# Nanobody design against a cytoplasmic protein

The site on this target, a cytoplasmic protein or possibly one domain of it, posed a mixed chemical problem. Charged and polar helix residues lay beside a loop that ran from leucines and a proline into acidic side chains. A binder had to cover the nonpolar surface while compensating polar groups for the water they lost.

Target sequence: MTRKIAVFAFNGEEMCFIHALMNTLDLKEKGYDVKLIIEGSATRLVKEAEDVKRPFTNLYTKAKDAGLIDCVCMACAAKMESLESAKQQLLPLCDEMFGHPSMSRYMDEGYEIVVF

Starting nanobody: QVQLQESGGGLVQAGGSLRLSCAASGTDSIIVSGGWYRQAPGKERELVASIDDDDTTSYADSVKGRFTISRDNAKNTVYLQMNSLKPEDTAVYYCAVVLRPRGGGRIQKPYWGQGTQVTVSS

The predicted pose of the binder on its target:
């Protein structure tokens, strides 16, 4: 049976985000059903990904183009001033739990949760 | 079940115009954002233009002043007017719309078109 992993990128430190992206891409390559959820201060990096020279941007673009970004937290993105960028990138947005993605929905769908 | 109807692509001479459209049907939803990416052979995918639910627009630098994005909420449709086309605009154009279901969940998920070829000959 295919293993199902939901990777929550919460921490806005660039090194943490890079590892969330690398693990998301690695899991996908190895045949996992993987979804990336961007929330917390990591949502700032959605807007910062517009700068193609940043170290994380290549990995971000690969994850985005592969359809792996399942949700950007709407409330967090608004607070971190990335909401307009997320909309303009045509990214999925979640506000189901007081403006945030619900971890329990992924658990109910059979996803194991990993947080960075 | 959401379906996207894309139209407006094709072959045009440099300096010409095309109008792409992307209509969402099969749902009672509203558009949160909509737009186009394009991908030319051997190139990375590029966000061309987008428009959100406040009618704020964004354009790639390479198309500013030549392309205009708009939407018609009554028809759940976004349009890309492409003027002064150049051979460099040749690509497959993929529309996408992010929809909020009126009768259901709070997840605003993108729906992608199948892609429309635009070819600009010199």
């Amino acid at each position: 049976m295919t293993r199902k992993i939901a990777v929550f990128a919460f921490n806005g430190e660039e090194m943490c985000f890079i590892h969330a992206l690398m693990n998301t891409l690695d899991l996908k390559e190895k045949g996992y059903d993987v979804k990336l959820i961007i929330e917390g201060s990591a949502t700032r990096l959605v807007k910062e990904a517009e700068d193609v020279k940043r170290p994380f941007t290549n990995l971000y673009t690969k994850a985005k183009d592969a359809g792996l970004i399942d949700c950007v937290c709407m409330a967090c993105a608004a607070k971190m001033e990335s909401l307009e960028s997320a909309k303009q990138q045509l990214l999925p947005l979640c506000d189901e739990m007081f403006g945030h993605p619900s971890m329990s929905r992924y658990m109910d769908e059979g996803y194991e949760i990993v947080v960075f | 079940q959401v379906q996207l109807q894309e139209s407006g692509g094709g072959l045009v001479q440099a300096g010409g115009s095309l109008r792409l459209s992307c209509a969402a049907s099969g749902t009672d939803s509203i558009i949160v954002s909509g737009g186009w990416y394009r991908q030319a052979p051997g190139k990375e995918r590029e966000l061309v233009a987008s428009i959100d639910d406040d009618d704020t627009t964004s354009y790639a630098d390479s198309v500013k002043g030549r392309f205009t994005i708009s939407r018609d909420n009554a028809k759940n449709t976004v349009y890309l007017q492409m003027n002064s086309l150049k051979p460099e605009d040749t690509a497959v154009y993929y529309c996408a719309v992010v929809l909020r279901p009126r009768g259901g969940g709070r997840i605003q998920k993108p729906y992608w078109g199948q892609g429309t070829q635009v070819t600009v000959s010199s």

All structures and all gains or losses in binding were computed predictions, and none was checked by experiment. A script chose the edits, each time working from the current lead, against which the result was judged. Numbering ran sequentially along each chain, without an antibody scheme.

## The CDR3 base and CDR1

The first edit was Ala96Met, at the base of CDR3, where alanine grazed target Leu90. The design ranked lower than the start. No reliable binding pose emerged, possibly because methionine needed more room than the position offered.

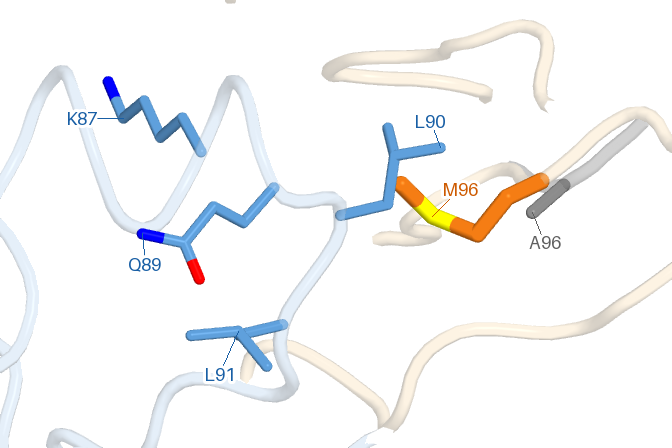
Ala96Met laid onto the earlier pose, with the old side chain gray, the new one orange, and target residues including Gln89 and Leu90 blue. In every panel, a dashed line is a polar contact in that particular model; the description keeps to bonds found in a majority of the models.

Ser33Asn replaced a CDR1 serine that rested against target Lys87 and hydrogen-bonded to its backbone. The edit was predicted to be harmful. The binder could not be placed with confidence, suggesting that the longer amide was a poor substitute while that serine bond was in use.

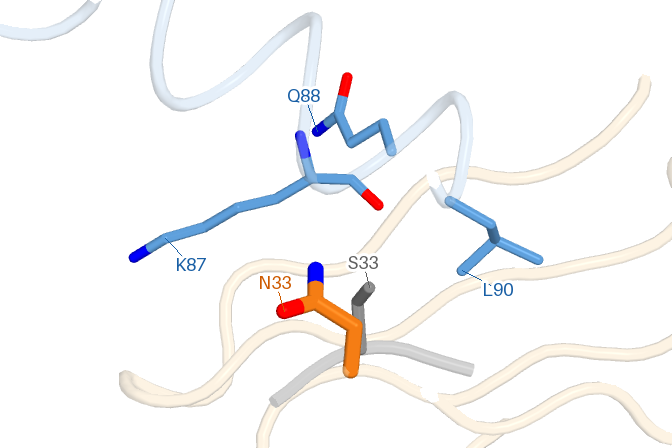
Ser33Asn beside target Lys87, Gln88 and Leu90.

## The acidic edge and neighbouring contacts

In CDR3, Arg106Ser removed an arginine that lay against target Asp95 and Glu96. This design ranked higher and became the current lead. The serine's main chain hydrogen-bonded to target Asp95, including its backbone. Although arginine complemented the local charge, a small residue probably let the main chains approach more closely.

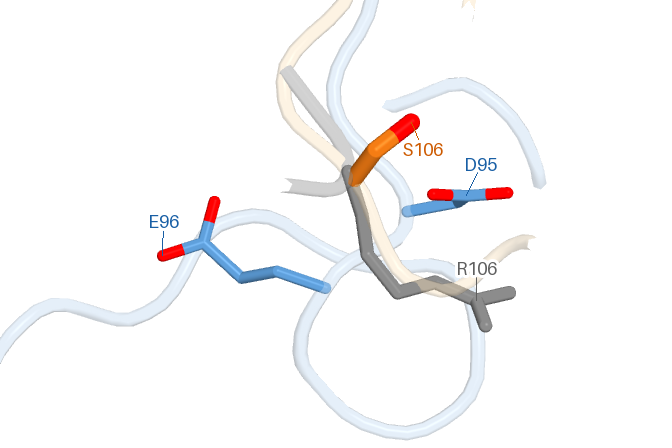
Arg106Ser beside target Asp95 and Glu96.

Ser106Pro changed the same position, now bonded through its backbone to target Asp95. The result ranked far lower, with no dependable pose. Proline lacks an amide hydrogen and restricts the chain, and either feature could have broken the pairing.

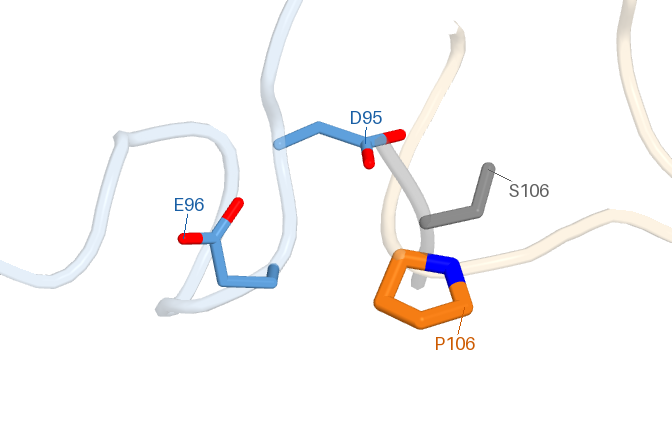
Ser106Pro with target Asp95 and Glu96.

In CDR2, Ser50Pro replaced a serine that touched target Gln88 and bonded to its backbone. It was predicted to be very harmful. The complex was uncertain, but proline plausibly removed that bond and distorted the binder's strand.

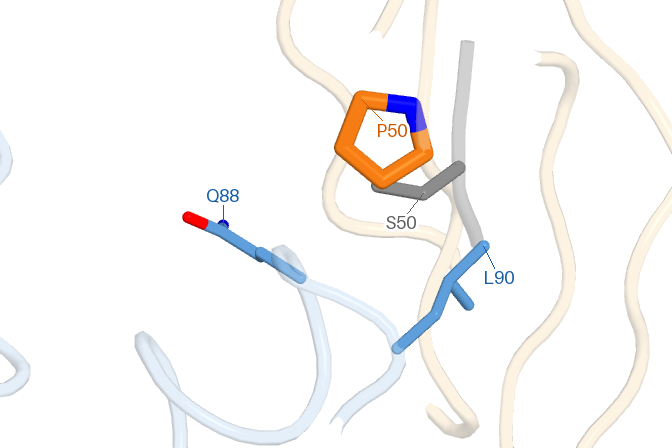
Ser50Pro near target Gln88 and Leu90.

The next design combined Ser33Leu, Asp54His, Val98Gly and Ser106Lys. The serines had bonded to target Lys87 and Asp95, the CDR2 aspartate had sat near like-charged target Glu84, and the CDR3 valine had covered target Leu90. It ranked far lower. Without a credible pose, the loss could not be traced to any one edit.

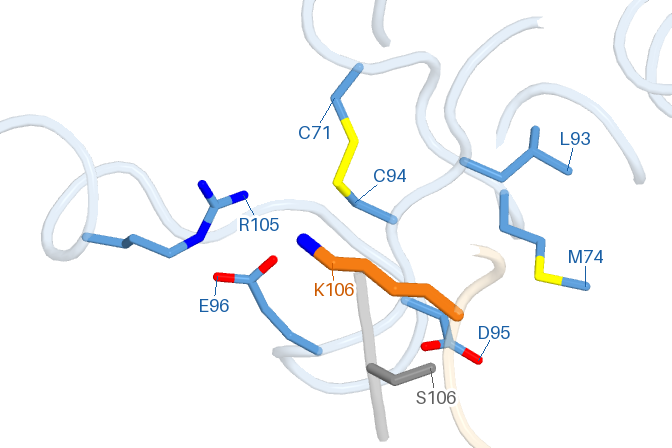
Ser106Lys laid onto the earlier pose, near target Cys94, Asp95 and Glu96.

Ser33Pro, Asp52Trp, Ile107Arg and Pro110Ala also came together. The serine and aspartate had contacted target Lys87, while in CDR3 the isoleucine had met target Cys94 and Arg105, and the proline target Pro92. The set was predicted to be very harmful and gave no trustworthy complex. Placing arginine beside target Arg105 was one of several possible causes.

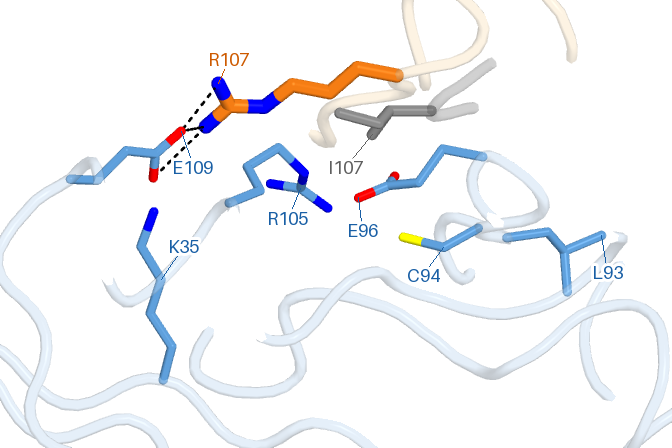
Ile107Arg among target Cys94, Glu96 and Arg105.

## Around target Leu90 and Pro92

Pro110Gln alone replaced the CDR3 proline that leaned on target Pro92. The design ranked far higher and became the current lead, carrying Arg106Ser with it. Glutamine kept that contact and hydrogen-bonded to the backbone of target Leu90, probably supplying an anchor that proline could not. The interface also shifted: binder Tyr37 met target Lys64, binder Ser50 and Ala96 settled against target Leu90, and binder Val32 and Ser33 lost their hold on target Lys87.

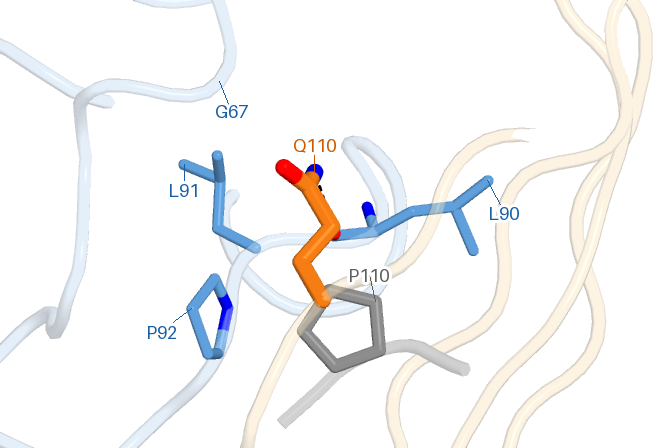
Pro110Gln with target Gly67, Leu90, Leu91 and Pro92.

Ala96Thr modestly enlarged the alanine now seated against target Leu90. It was predicted to be harmless but brought no gain and was not kept. Threonine made the same contact, so a small branched side chain apparently fitted.

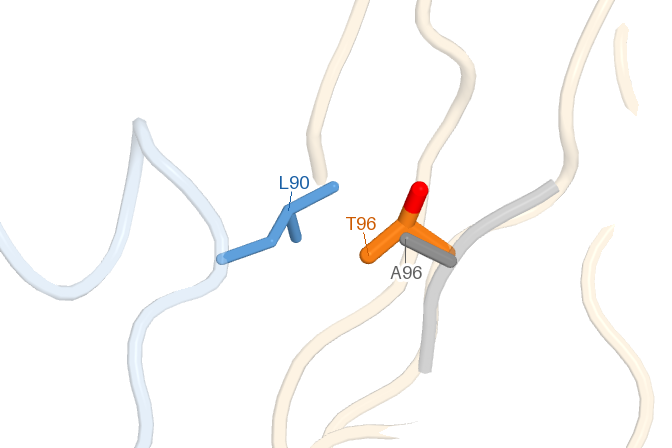
Ala96Thr against target Leu90.

Another design joined Asp52Thr, Thr56Ile and Ser58Asn in CDR2 with Gln110Leu. The aspartate had been near target Glu84, the threonine had no consistent partner, the serine had touched target Gln88, and the glutamine had engaged target Leu90 and Pro92. It ranked lower.

Binder Thr52 bonded to target Glu84 and met Lys87 and Gln88, binder Ile56 reached target Glu84, and binder Ser33 and Asp53 re-engaged target Lys87. However, binder Asn58 made no lasting contact, Leu110 only skimmed the target loop, and Tyr37 lost its bonds to target Lys64 and Gln89. The lost hydrogen bonds may have outweighed the gains, though no edit was isolated.

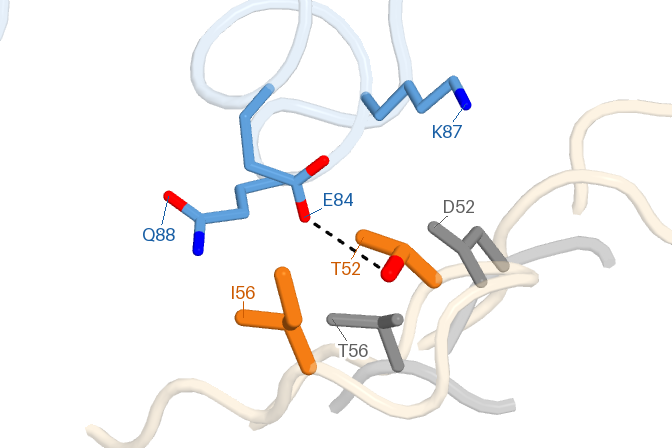
Asp52Thr and Thr56Ile beside target Glu84, Lys87 and Gln88.

Ile107Gln put a polar group where isoleucine lay against target Glu96 and Arg105. The design ranked about level with the current lead, which stayed in place. Glutamine retained only the arginine contact, suggesting that this position did not strictly need a hydrophobic residue.

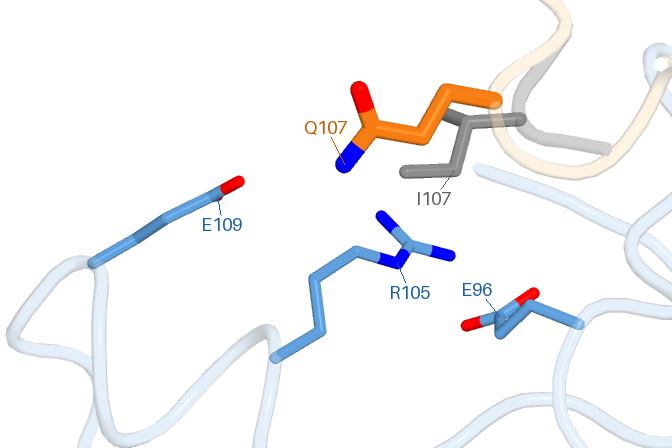
Ile107Gln near target Glu96, Arg105 and Glu109.

Ala96Phe introduced an aromatic ring where alanine met target Leu90. This edit was predicted to be very harmful. Phenylalanine still touched the leucine, but binder Tyr37 lost its contacts with target Lys64 and the Gln89 backbone. The ring probably wedged the framework away, consistent with the size limit implied by methionine and threonine.

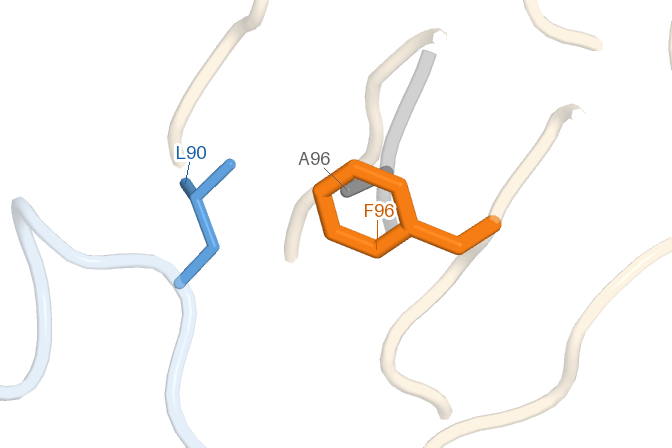
Ala96Phe against target Leu90.

## The CDR1 glycines and CDR3

Gly34Asp and Gly35Leu arrived with Ser58Gly and Ser106Tyr. Both CDR1 glycines had brushed target Leu90, while the serines had touched target Gln88 and bonded to target Asp95, respectively. The design ranked far lower and could not be positioned reliably. Crowding around the leucine was a plausible contributor.

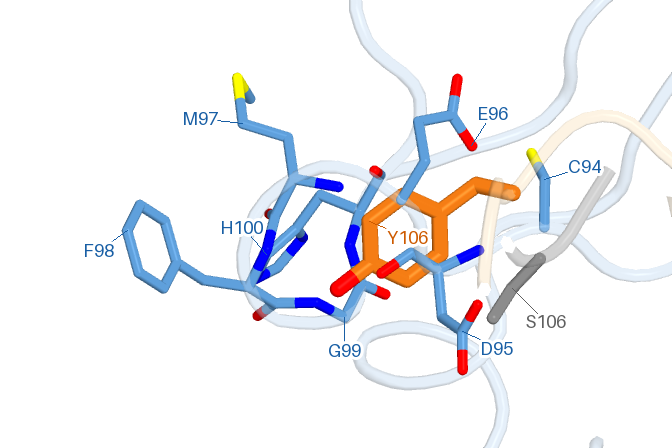
Ser106Tyr laid onto the earlier pose, near target Asp95, Glu96 and Met97.

Gly34Asn, Val98Ala, Ser106Leu and Ile107Ala altered residues along the target loop. The glycine had bordered target Leu90, the valine Leu90 and Pro92, the serine Asp95, and the isoleucine Glu96 and Arg105. Together they were predicted to be very harmful. No convincing pose was available to distinguish added bulk from lost packing as the cause.

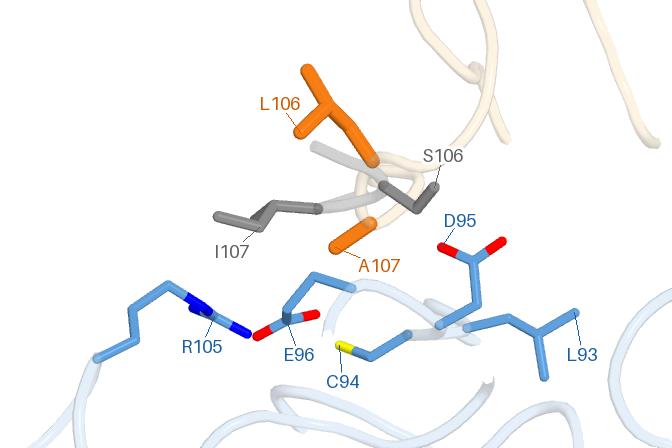
Ile107Ala and Ser106Leu with target Asp95, Glu96 and Arg105.

The same positions, with the same original contacts, then received Gly34Glu, Val98Tyr, Ser106Gln and Ile107Leu. This design ranked far lower, and its binding mode was unresolved. Glutamate and tyrosine may have overfilled the space around target Leu90.

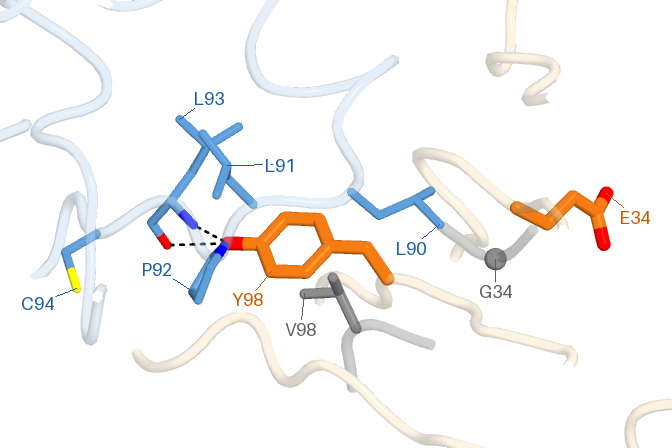
Val98Tyr and Gly34Glu near target Leu90, Pro92 and Leu93.

Gly35Thr changed only a glycine in glancing contact with target Leu90. It was predicted to be very harmful, leaving no well-defined complex. The position seemingly either lacked room for a branched side chain or relied on glycine's backbone freedom.

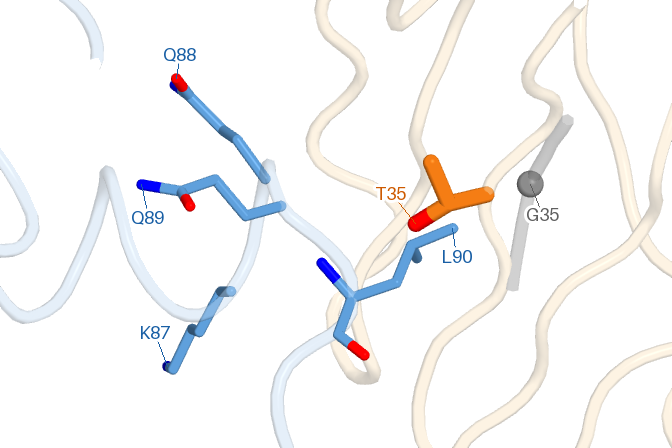
Gly35Thr laid onto the earlier pose, beside target Gln88, Gln89 and Leu90.

## The helix bearing target Lys87

Ser33Met lengthened a serine that by now only grazed target Lys87 and Leu90. The edit was predicted to be harmless, and the current lead was unchanged. Methionine reached target Lys87 and Leu93, but binder Tyr37 and Ala96 drew away from target Leu90, so the effects may have cancelled.

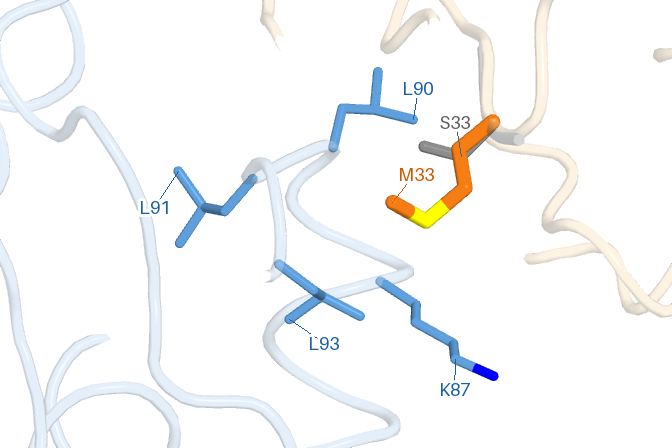
Ser33Met among target Lys87, Leu90 and Leu93.

Ser33Asn, Asp52Thr, Ser58Asn and Gly103Ser were then combined. Binder Ser33 had lightly touched target Lys87 and Leu90, Asp52 had sat near target Glu84, Ser58 had met target Gln88, and Gly103 in CDR3 had no regular partner. The design ranked higher and became the current lead.

Binder Asn33 rested on target Lys87, Thr52 on target Lys87 and Gln88, and Asn58 on target Gln88, while Ser103 stayed free. Binder Asp53 regained its salt bridge to target Lys87, and binder Lys109 no longer sat near target Lys35. Against that, binder Asp54 approached target Glu84 and binder Val98 left target Pro92. Removing the negative charge at binder position 52 may have helped, but no single edit could be credited. Ser33Asn, harmful earlier, was perhaps tolerated because the serine's hydrogen bond had already gone.

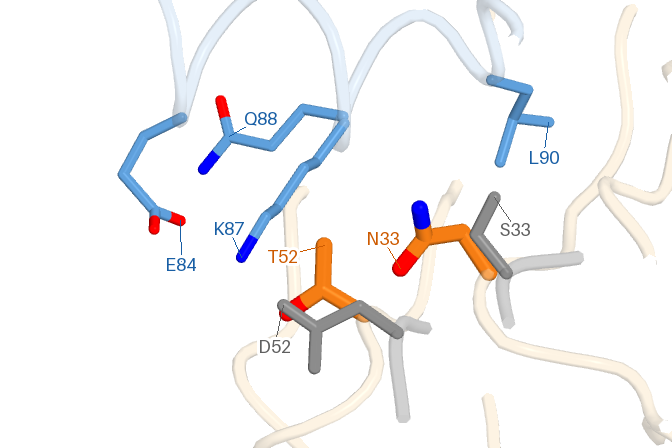
Asp52Thr and Ser33Asn beside target Glu84, Lys87, Gln88 and Leu90.

## The whole interface

That design was the best overall and ranked far higher than the start, with a confidently modelled interface. It carried Ser33Asn, Asp52Thr, Ser58Asn, Gly103Ser, Arg106Ser and Pro110Gln.

Final nanobody: QVQLQESGGGLVQAGGSLRLSCAASGTDSIIVNGGWYRQAPGKERELVASITDDDTTNYADSVKGRFTISRDNAKNTVYLQMNSLKPEDTAVYYCAVVLRPRSGGSIQKQYWGQGTQVTVSS

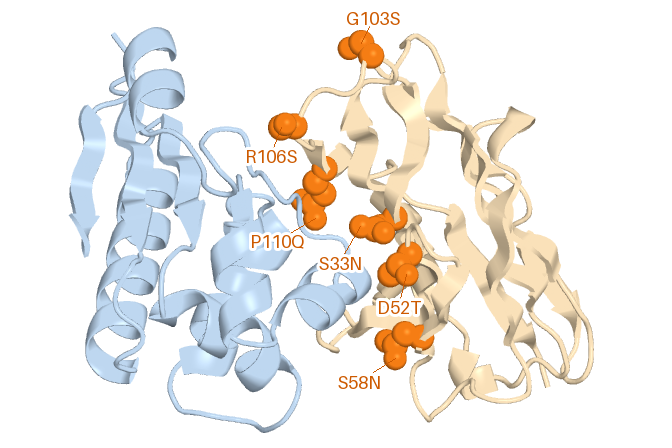
The final complex, with the target pale blue, the binder pale orange, and side chains that differ from the start as orange spheres.

Above all, the predictions favored hydrogen bonds along the target loop: a small serine at binder position 106 to meet target Asp95, and glutamine at 110 to reach the backbone of target Leu90. Binder Gln108, Tyr37 and Ser50 extended this pattern to the backbones of target Leu93, Gln89 and Gln88, respectively.

Around target Leu90, they favored compact binder residues: glycine at 35, alanine or threonine at 96 and, less certainly, Gly34 and Val98. Facing the target helix, the preferred combination had neutral polar residues at binder positions 33, 52 and 58, with Asp53 paired to target Lys87. Binder positions 33 and 107 allowed some variety once Gln110 was present. The changes to avoid were proline at 50 or 106, bulk at 35 or 96, and probably any trade of the Gln110 and Tyr37 hydrogen bonds for contacts elsewhere.